# Substitutions in a minibinder against a Bacteroidota four helix bundle protein

The target is a four helix bundle protein from Bacteroidota.

Target sequence: MDHKELDVWKQAMKLTSMAYNLADQLPREENFILKSQFLRSAISIPSNISEGAGRDSDKELLRFLAISLGSLAELETQYLIAVEQNYFKNSITFEEQIMNTRKLIFGFRNYIKRKNITSD

Starting minibinder sequence: MSLARDDRIFKLGLRVLGRARERRDAERLLRALGRFIKANVSGDKERIERAYDALRDLTREVARKN

This is the structural model for those sequences.
């Protein structure tokens, strides 16, 4: 995993850790399905970054980064629903980490796209 | 931190979680993954090693049931 991939992966791991802290606020076992969906969405973000980083092709890397962005959107949606349902309190730090992670994934994707345009 | 080792066990744990047949095994794997993630974020080498060992052992246990 190169330097840029590692930075993006580390931020996604931090976001996932924060998602686990939020999930501890979910009521009891009757919410297992919601907790599982929330945490699986969170885990998928760094998982797909590392999967893309292990590929031998920038085309495949871009595909896995897109999957990671989809998982991040799902996580954000599930967070907003949980806040609306009063399962979570608003967490400015979690929201900021979502934005930071999204920004880094977009930045890395754009970096890879620029690399593939040049014929050097 | 050994990125290759940690990345490999993380991916394996996720795959086994997705195939877990029993709710209890899925819950145990989610907790072990969470401890491993939090340990890695902490940077505490001793905590990382303990969380790695626990995730590895549980992942192997659950994989054998499936």
């Amino acid at each position: 995993m190169d330097h840029k991939e590692l930075d993006v992966w580390k931020q996604a791991m931090k976001l996932t850790s924060m998602a686990y802290n939020l999930a501890d606020q979910l009521p009891r076992e009757e919410n297992f399905i919601l907790k599982s969906q929330f945490l699986r969405s969170a885990i998928s973000i760094p998982s797909n970054i590392s999967e893309g980083a292990g590929r031998d092709s920038d085309k495949e890397l871009l595909r896995f980064l897109a999957i990671s962005l989809g998982s991040l959107a799902e996580l954000e949606t599930q967070y907003l629903i949980a806040v609306e349902q009063n399962y979570f309190k608003n967490s400015i730090t979690f929201e900021e980490q979502i934005m930071n992670t999204r920004k880094l994934i977009f930045g890395f994707r754009n970096y890879i796209k620029r690399k593939n345009i040049t014929s050097d | 931190m050994s990125l290759a080792r940690d990345d490999r066990i993380f991916k394996l744990g996720l795959r086994v979680l997705g195939r877990a047949r029993e709710r209890r095994d899925a819950e145990r794997l989610l907790r072990a993954l969470g401890r491993f993630i939090k340990a890695n974020v902490s940077g505490d080498k001793e905590r990382i090693e303990r969380a790695y060992d626990a995730l590895r052992d549980l992942t192997r246990e659950v994989a054998r049931k499936n």

All complexes described here are computed models, and the binding outcomes drawn from them are predictions rather than measurements.

## p.Lys38Met

Each candidate is compared with the template, the best design so far, which is initially the starting sequence. Lys38, on binder helix 2, hydrogen-bonds to target Asn21. Its substitution by methionine is predicted to be damaging. No reliable pose emerges, perhaps because methionine lacks the amino group that donates this bond.

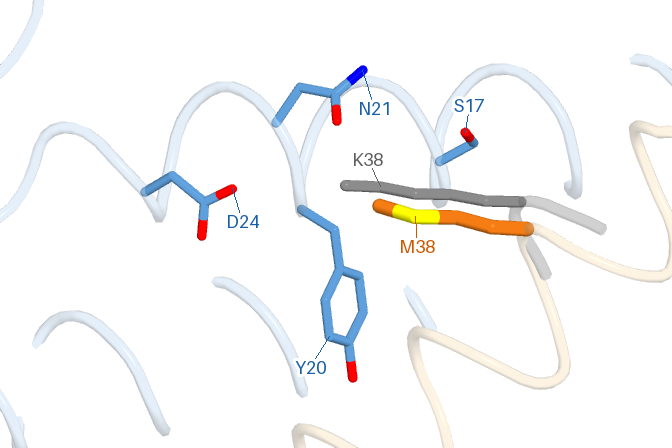
p.Lys38Met near target Ser17, Tyr20, Asn21 and Asp24, with the old side chain gray, the new one orange and target residues blue. These views use one predicted model apiece and draw its polar contacts as dashes; some don't hold up in repeat predictions, and the text doesn't count them.

## p.Arg23His

Arg23 of helix 2 lies against target Phe32 and hydrogen-bonds to the backbone of target Glu29. Histidine is predicted to be tolerated, ranking about level with the template, which is retained. It keeps the Phe32 contact without the hydrogen bond, suggesting that the bond is dispensable here.

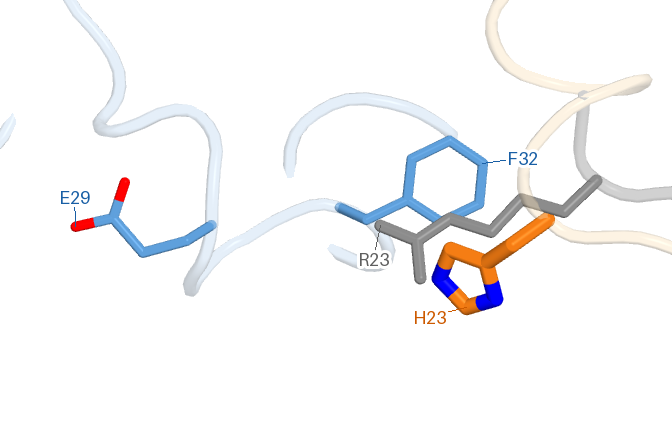
p.Arg23His beside target Glu29 and Phe32.

## p.Leu3Arg + p.Gly34Leu

Leu3 of helix 1 rests on target Leu6, while Gly34 of helix 2 grazes target Tyr20. The candidate carrying arginine and leucine at these respective sites ranks lower. Its placement is uncertain, and either a charge at a hydrophobic contact or added bulk near Tyr20 could be responsible.

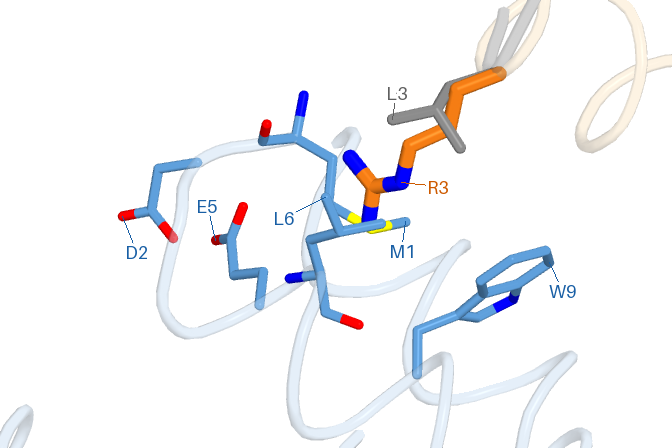
p.Leu3Arg overlaid on the template's pose, near target Met1, Leu6 and Trp9.

## p.Leu14Met + p.Leu17Arg

On helix 1, Leu14 contacts target Ile43 and Leu17 contacts target Arg40. Introducing methionine and arginine, respectively, is computed to be unfavorable. The complex is poorly defined; repulsion between the new arginine and Arg40 is plausible, but the two effects cannot be separated.

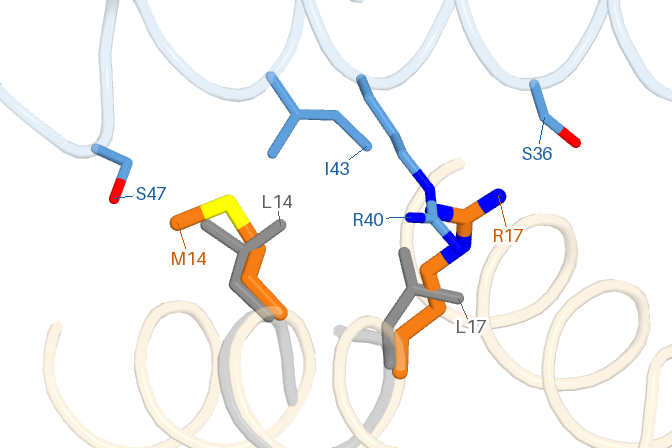
p.Leu14Met + p.Leu17Arg overlaid on the template's pose, near target Arg40 and Ile43.

## p.Leu17Gln

Here Leu17, which leans on target Arg40, becomes glutamine. Predicted affinity increases greatly, and this candidate becomes the template. Gln17 hydrogen-bonds to Arg40, whose guanidinium group is probably better served by a neutral acceptor than by a hydrocarbon. Binder Leu14 also gains packing and a backbone hydrogen bond with Arg40, and binder Lys38 bonds to the backbone of target Ser17.

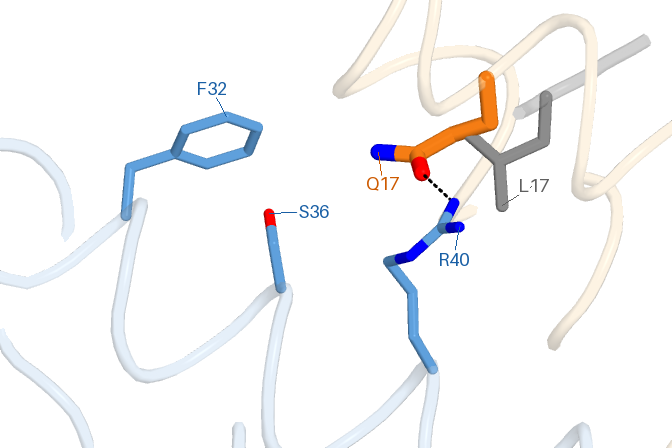
p.Leu17Gln with target Phe32, Ser36 and Arg40.

## p.Ile37His

Ile37 of helix 2 sits among target Met13, Thr16, Ser17 and Ile43. With histidine in its place, the candidate ranks far lower. It has no dependable pose, and a polar ring probably fits this largely nonpolar patch poorly.

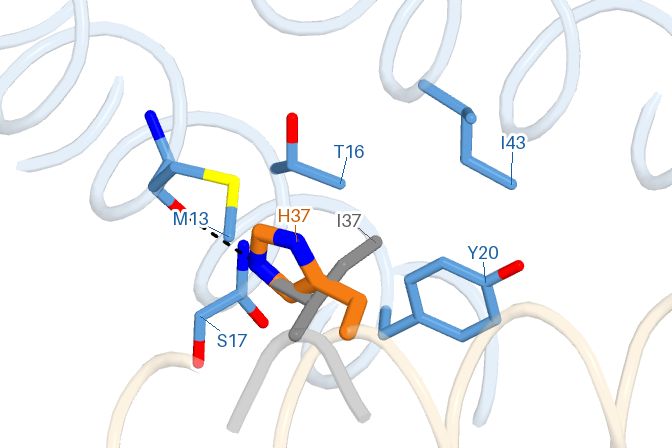
p.Ile37His among target Met13, Thr16, Ser17, Tyr20 and Ile43.

## p.Phe10Asn

Phe10 of helix 1 covers target Met13, Ile43 and Ser47. Asparagine is predicted to impair binding severely. The binding mode becomes unclear, consistent with a small polar residue failing to replace the ring's hydrophobic surface.

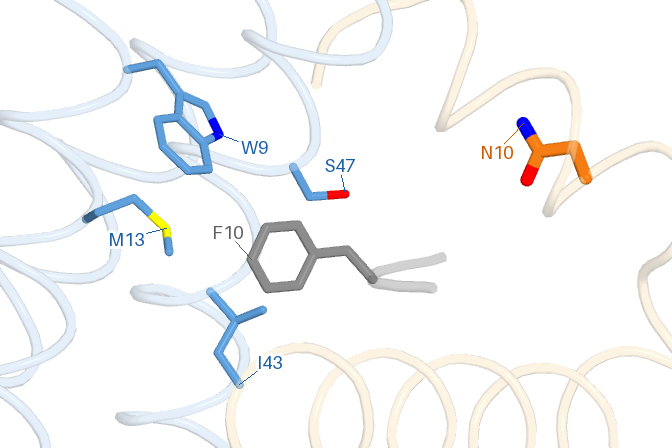
p.Phe10Asn overlaid on the template's pose, near target Trp9, Met13, Ile43 and Ser47.

## p.Arg23Met

Binder Arg23 contacts target Glu29 and Phe32 and bonds to the Glu29 backbone. Methionine is computed to be highly unfavorable, leaving no convincing pose. Histidine gave up the same bond harmlessly in the earlier template, so the cause may instead be a loss of polarity.

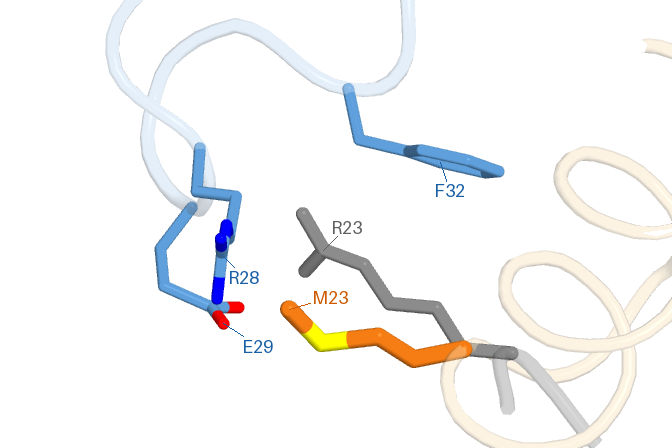
p.Arg23Met overlaid on the template's pose, near target Arg28, Glu29 and Phe32.

## p.Met1Tyr + p.Gln17Tyr

Tyrosines replace the binder's terminal Met1, which touches target Leu6 and Trp9, and Gln17, which bonds to target Arg40. Predicted affinity decreases sharply. Tyr1 finds no stable contact, and Tyr17 only brushes target Ser36 and Arg40. Binder Leu14 loses its hold on Arg40, as does binder Ala26 on target Phe32. Disruption around Arg40 is a likely contributor, although neither substitution is isolated.

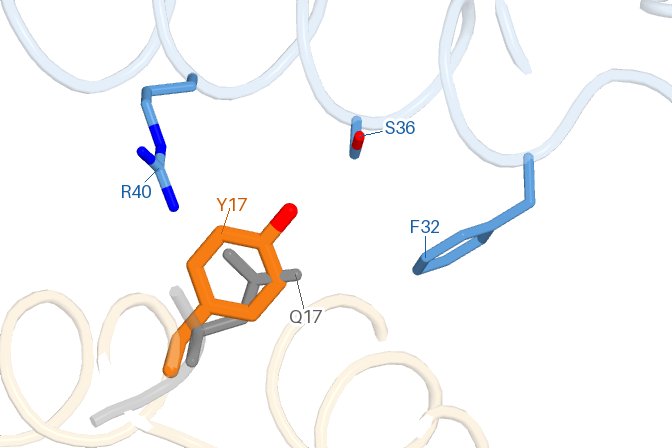
p.Gln17Tyr with target Phe32, Ser36 and Arg40.

## p.Gly34Phe

In the current template, Gly34 makes a backbone hydrogen bond with target Tyr20. Phenylalanine here is predicted to be very damaging. The binder cannot be placed reliably, possibly because the ring obstructs the close approach of helix 2.

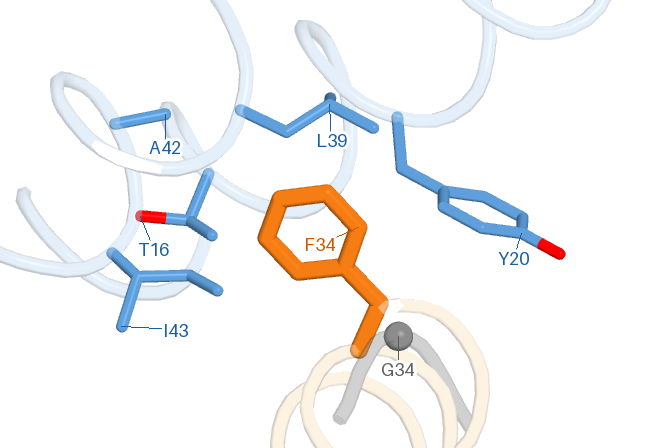
p.Gly34Phe near target Thr16, Tyr20, Leu39 and Ile43.

## p.Gly34Met

The same glycine, adjoining target Tyr20, now becomes methionine. This candidate ranks far lower than the template. Even a flexible side chain yields no credible pose, which suggests that space is limiting.

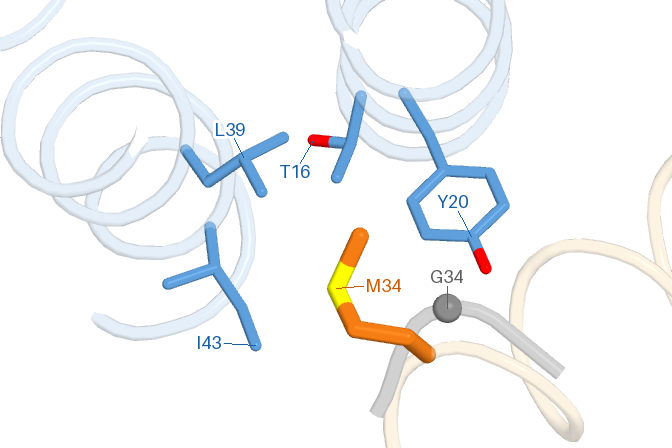
p.Gly34Met near target Thr16, Tyr20, Leu39 and Ile43.

## p.Phe10Trp + p.Ile37Tyr

Binder Phe10 and Ile37 both contact target Met13 and Ile43. Enlarging them to tryptophan and tyrosine is computed to be strongly unfavorable. No clear arrangement results; either ring, or both, may overcrowd the shared patch.

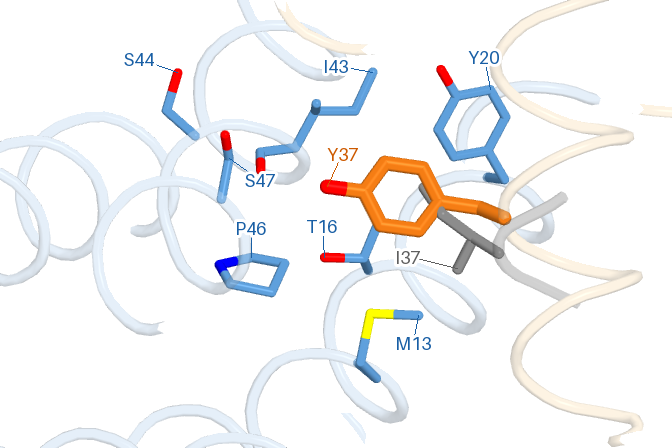
p.Ile37Tyr with target Met13, Thr16, Tyr20 and Ile43.

## p.Ile37Leu + p.Lys38Gly

Leucine replaces Ile37 at the target's Met13 and Ile43 patch, and glycine replaces Lys38, which bonds to target Ser17 and Asn21. Together they are predicted to impair binding greatly. The pose is unresolved. Altered branching, removal of the lysine's amino group and glycine's low helix propensity are all possible causes.

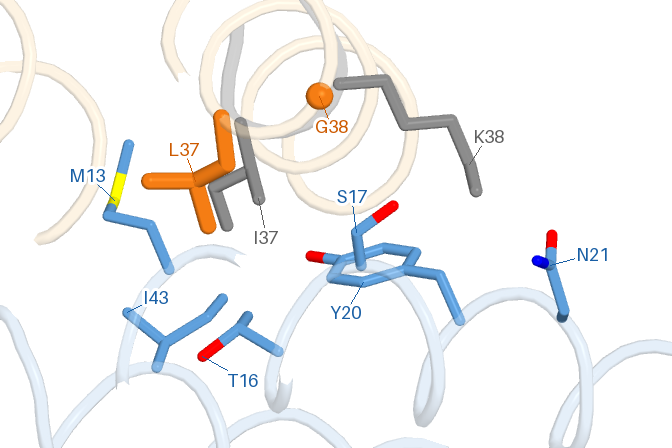
p.Ile37Leu + p.Lys38Gly facing target Met13, Ser17, Asn21 and Ile43.

## p.Glu27Gln

Glu27 of helix 2 lies against target Phe32. On its conversion to glutamine, predicted affinity decreases markedly. The Phe32 contact persists, but binder Arg23 loses its bond to target Glu29. Binder Phe10 exchanges target Met13 for Pro46, and binder Lys38 gains a salt bridge to target Asp24. These mixed changes do not readily explain so large a decline.

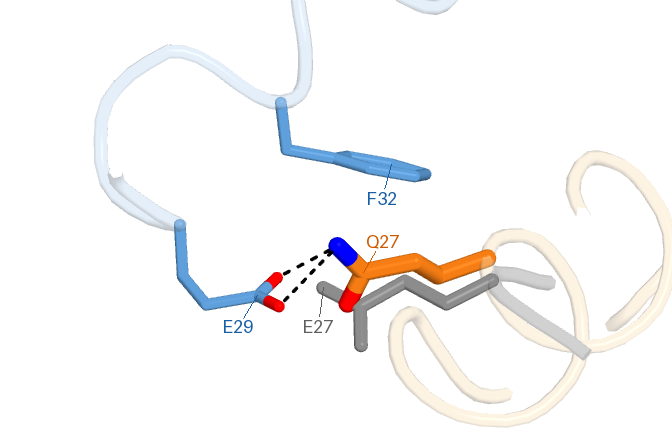
p.Glu27Gln beside target Glu29 and Phe32.

## p.Ala26Tyr

Ala26, on helix 2, also touches target Phe32. The tyrosine candidate ranks much lower. Tyr26 reaches target Ser36 as well as Phe32, yet binder Arg23 and Lys38 lose their bonds to the target backbone. The larger residue may gain local contact by displacing the helix.

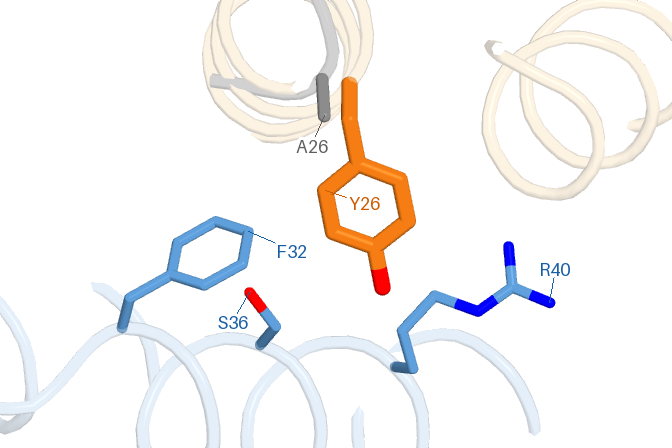
p.Ala26Tyr with target Phe32, Ser36 and Arg40.

## p.Phe10Leu + p.Lys11Arg

On helix 1, leucine replaces Phe10, which contacts target Met13, Ile43 and Ser47. Arginine replaces Lys11, which forms a salt bridge with target Glu51 but lies near the like-charged target Arg55. The pair is predicted to be advantageous and is carried into the template.

Leu10 meets target Ile43, Pro46 and Ser47. Arg11 preserves the salt bridge while adding contact with Ser47 and a hydrogen bond to target Ser50. Binder Asp7 no longer sits close to the like charge of Glu51, although binder Arg23 and Lys38 lose their bonds to the target backbone. Retained hydrophobicity and arginine's broader bonding capacity may explain the gain, which cannot be assigned to either substitution alone.

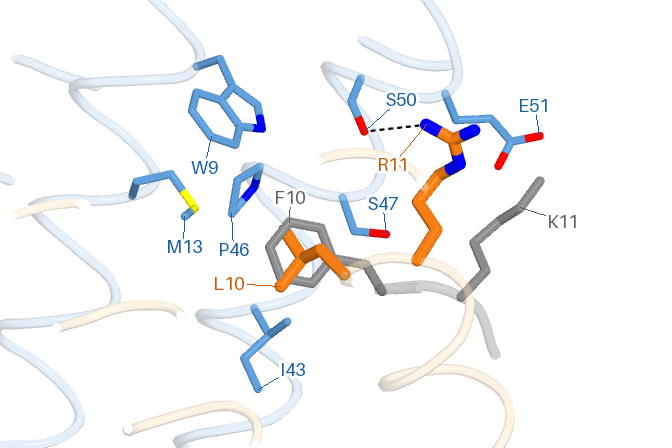
p.Phe10Leu + p.Lys11Arg facing target Ile43, Pro46, Ser47, Ser50 and Glu51.

## p.Asp7Ala

Asp7 of helix 1 rests against target Ser50. Alanine is predicted to improve binding and joins the template. Ala7 makes only glancing contact with target Trp9 and Ser50, while binder Arg23 regains its bond to target Glu29. The benefit may come from removing a carboxylate that is costly to desolvate, or from alanine's preference for helices.

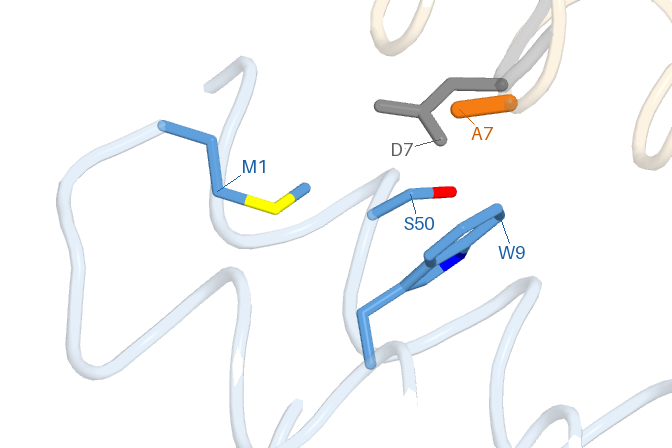
p.Asp7Ala near target Met1, Trp9 and Ser50.

## p.Glu27Leu

Binder Glu27, still against target Phe32, becomes leucine. The substitution is computed to be very unfavorable. As with glutamine, the Phe32 contact survives while binder Arg23 loses its bond to target Glu29. The carboxylate may help organize Arg23 one helical turn away, although other candidates lose that bond without ranking lower.

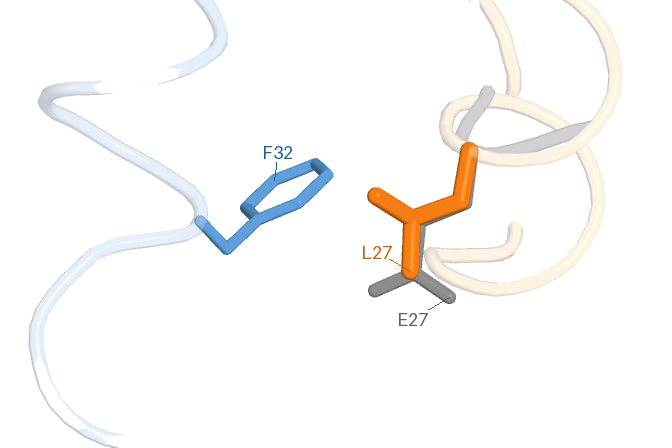
p.Glu27Leu beside target Phe32.

## The resulting design and the target's preferences

The best design overall carries p.Asp7Ala + p.Phe10Leu + p.Lys11Arg + p.Leu17Gln. It ranks far higher than the starting sequence, and its interface is modeled with confidence.

Final sequence: MSLARDARILRLGLRVQGRARERRDAERLLRALGRFIKANVSGDKERIERAYDALRDLTREVARKN

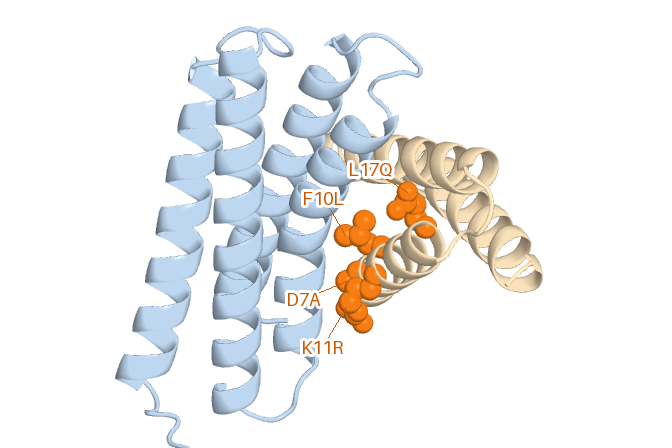
The whole final complex, with the target pale blue, the binder pale orange and side chains that differ from the start as orange spheres.

The predictions favor a hydrophobic center, with binder Leu10, Leu14, Leu33 and Ile37 around target Ile43. Ile37 and Val41 cover target Met13, and binder Leu30 and Leu3 extend the packing to target Leu39 and Leu6, respectively. Position 34 fares best as glycine, apparently leaving room for target Tyr20.

Around this center, the models prefer matched polar partners: glutamine at binder position 17 for target Arg40, lysine at 38 for target Asn21, and arginine at 11, assessed only alongside Leu10, for target Ser50 and Glu51. Near target Phe32 they favor arginine or histidine at 23, alanine at 26 and glutamate at 27. Alanine is preferred to aspartate at 7.

The predictions argue against polar residues at 10 or 37, bulk at 26 or 34, methionine at 23 or 38, and removal of the negative charge at 27.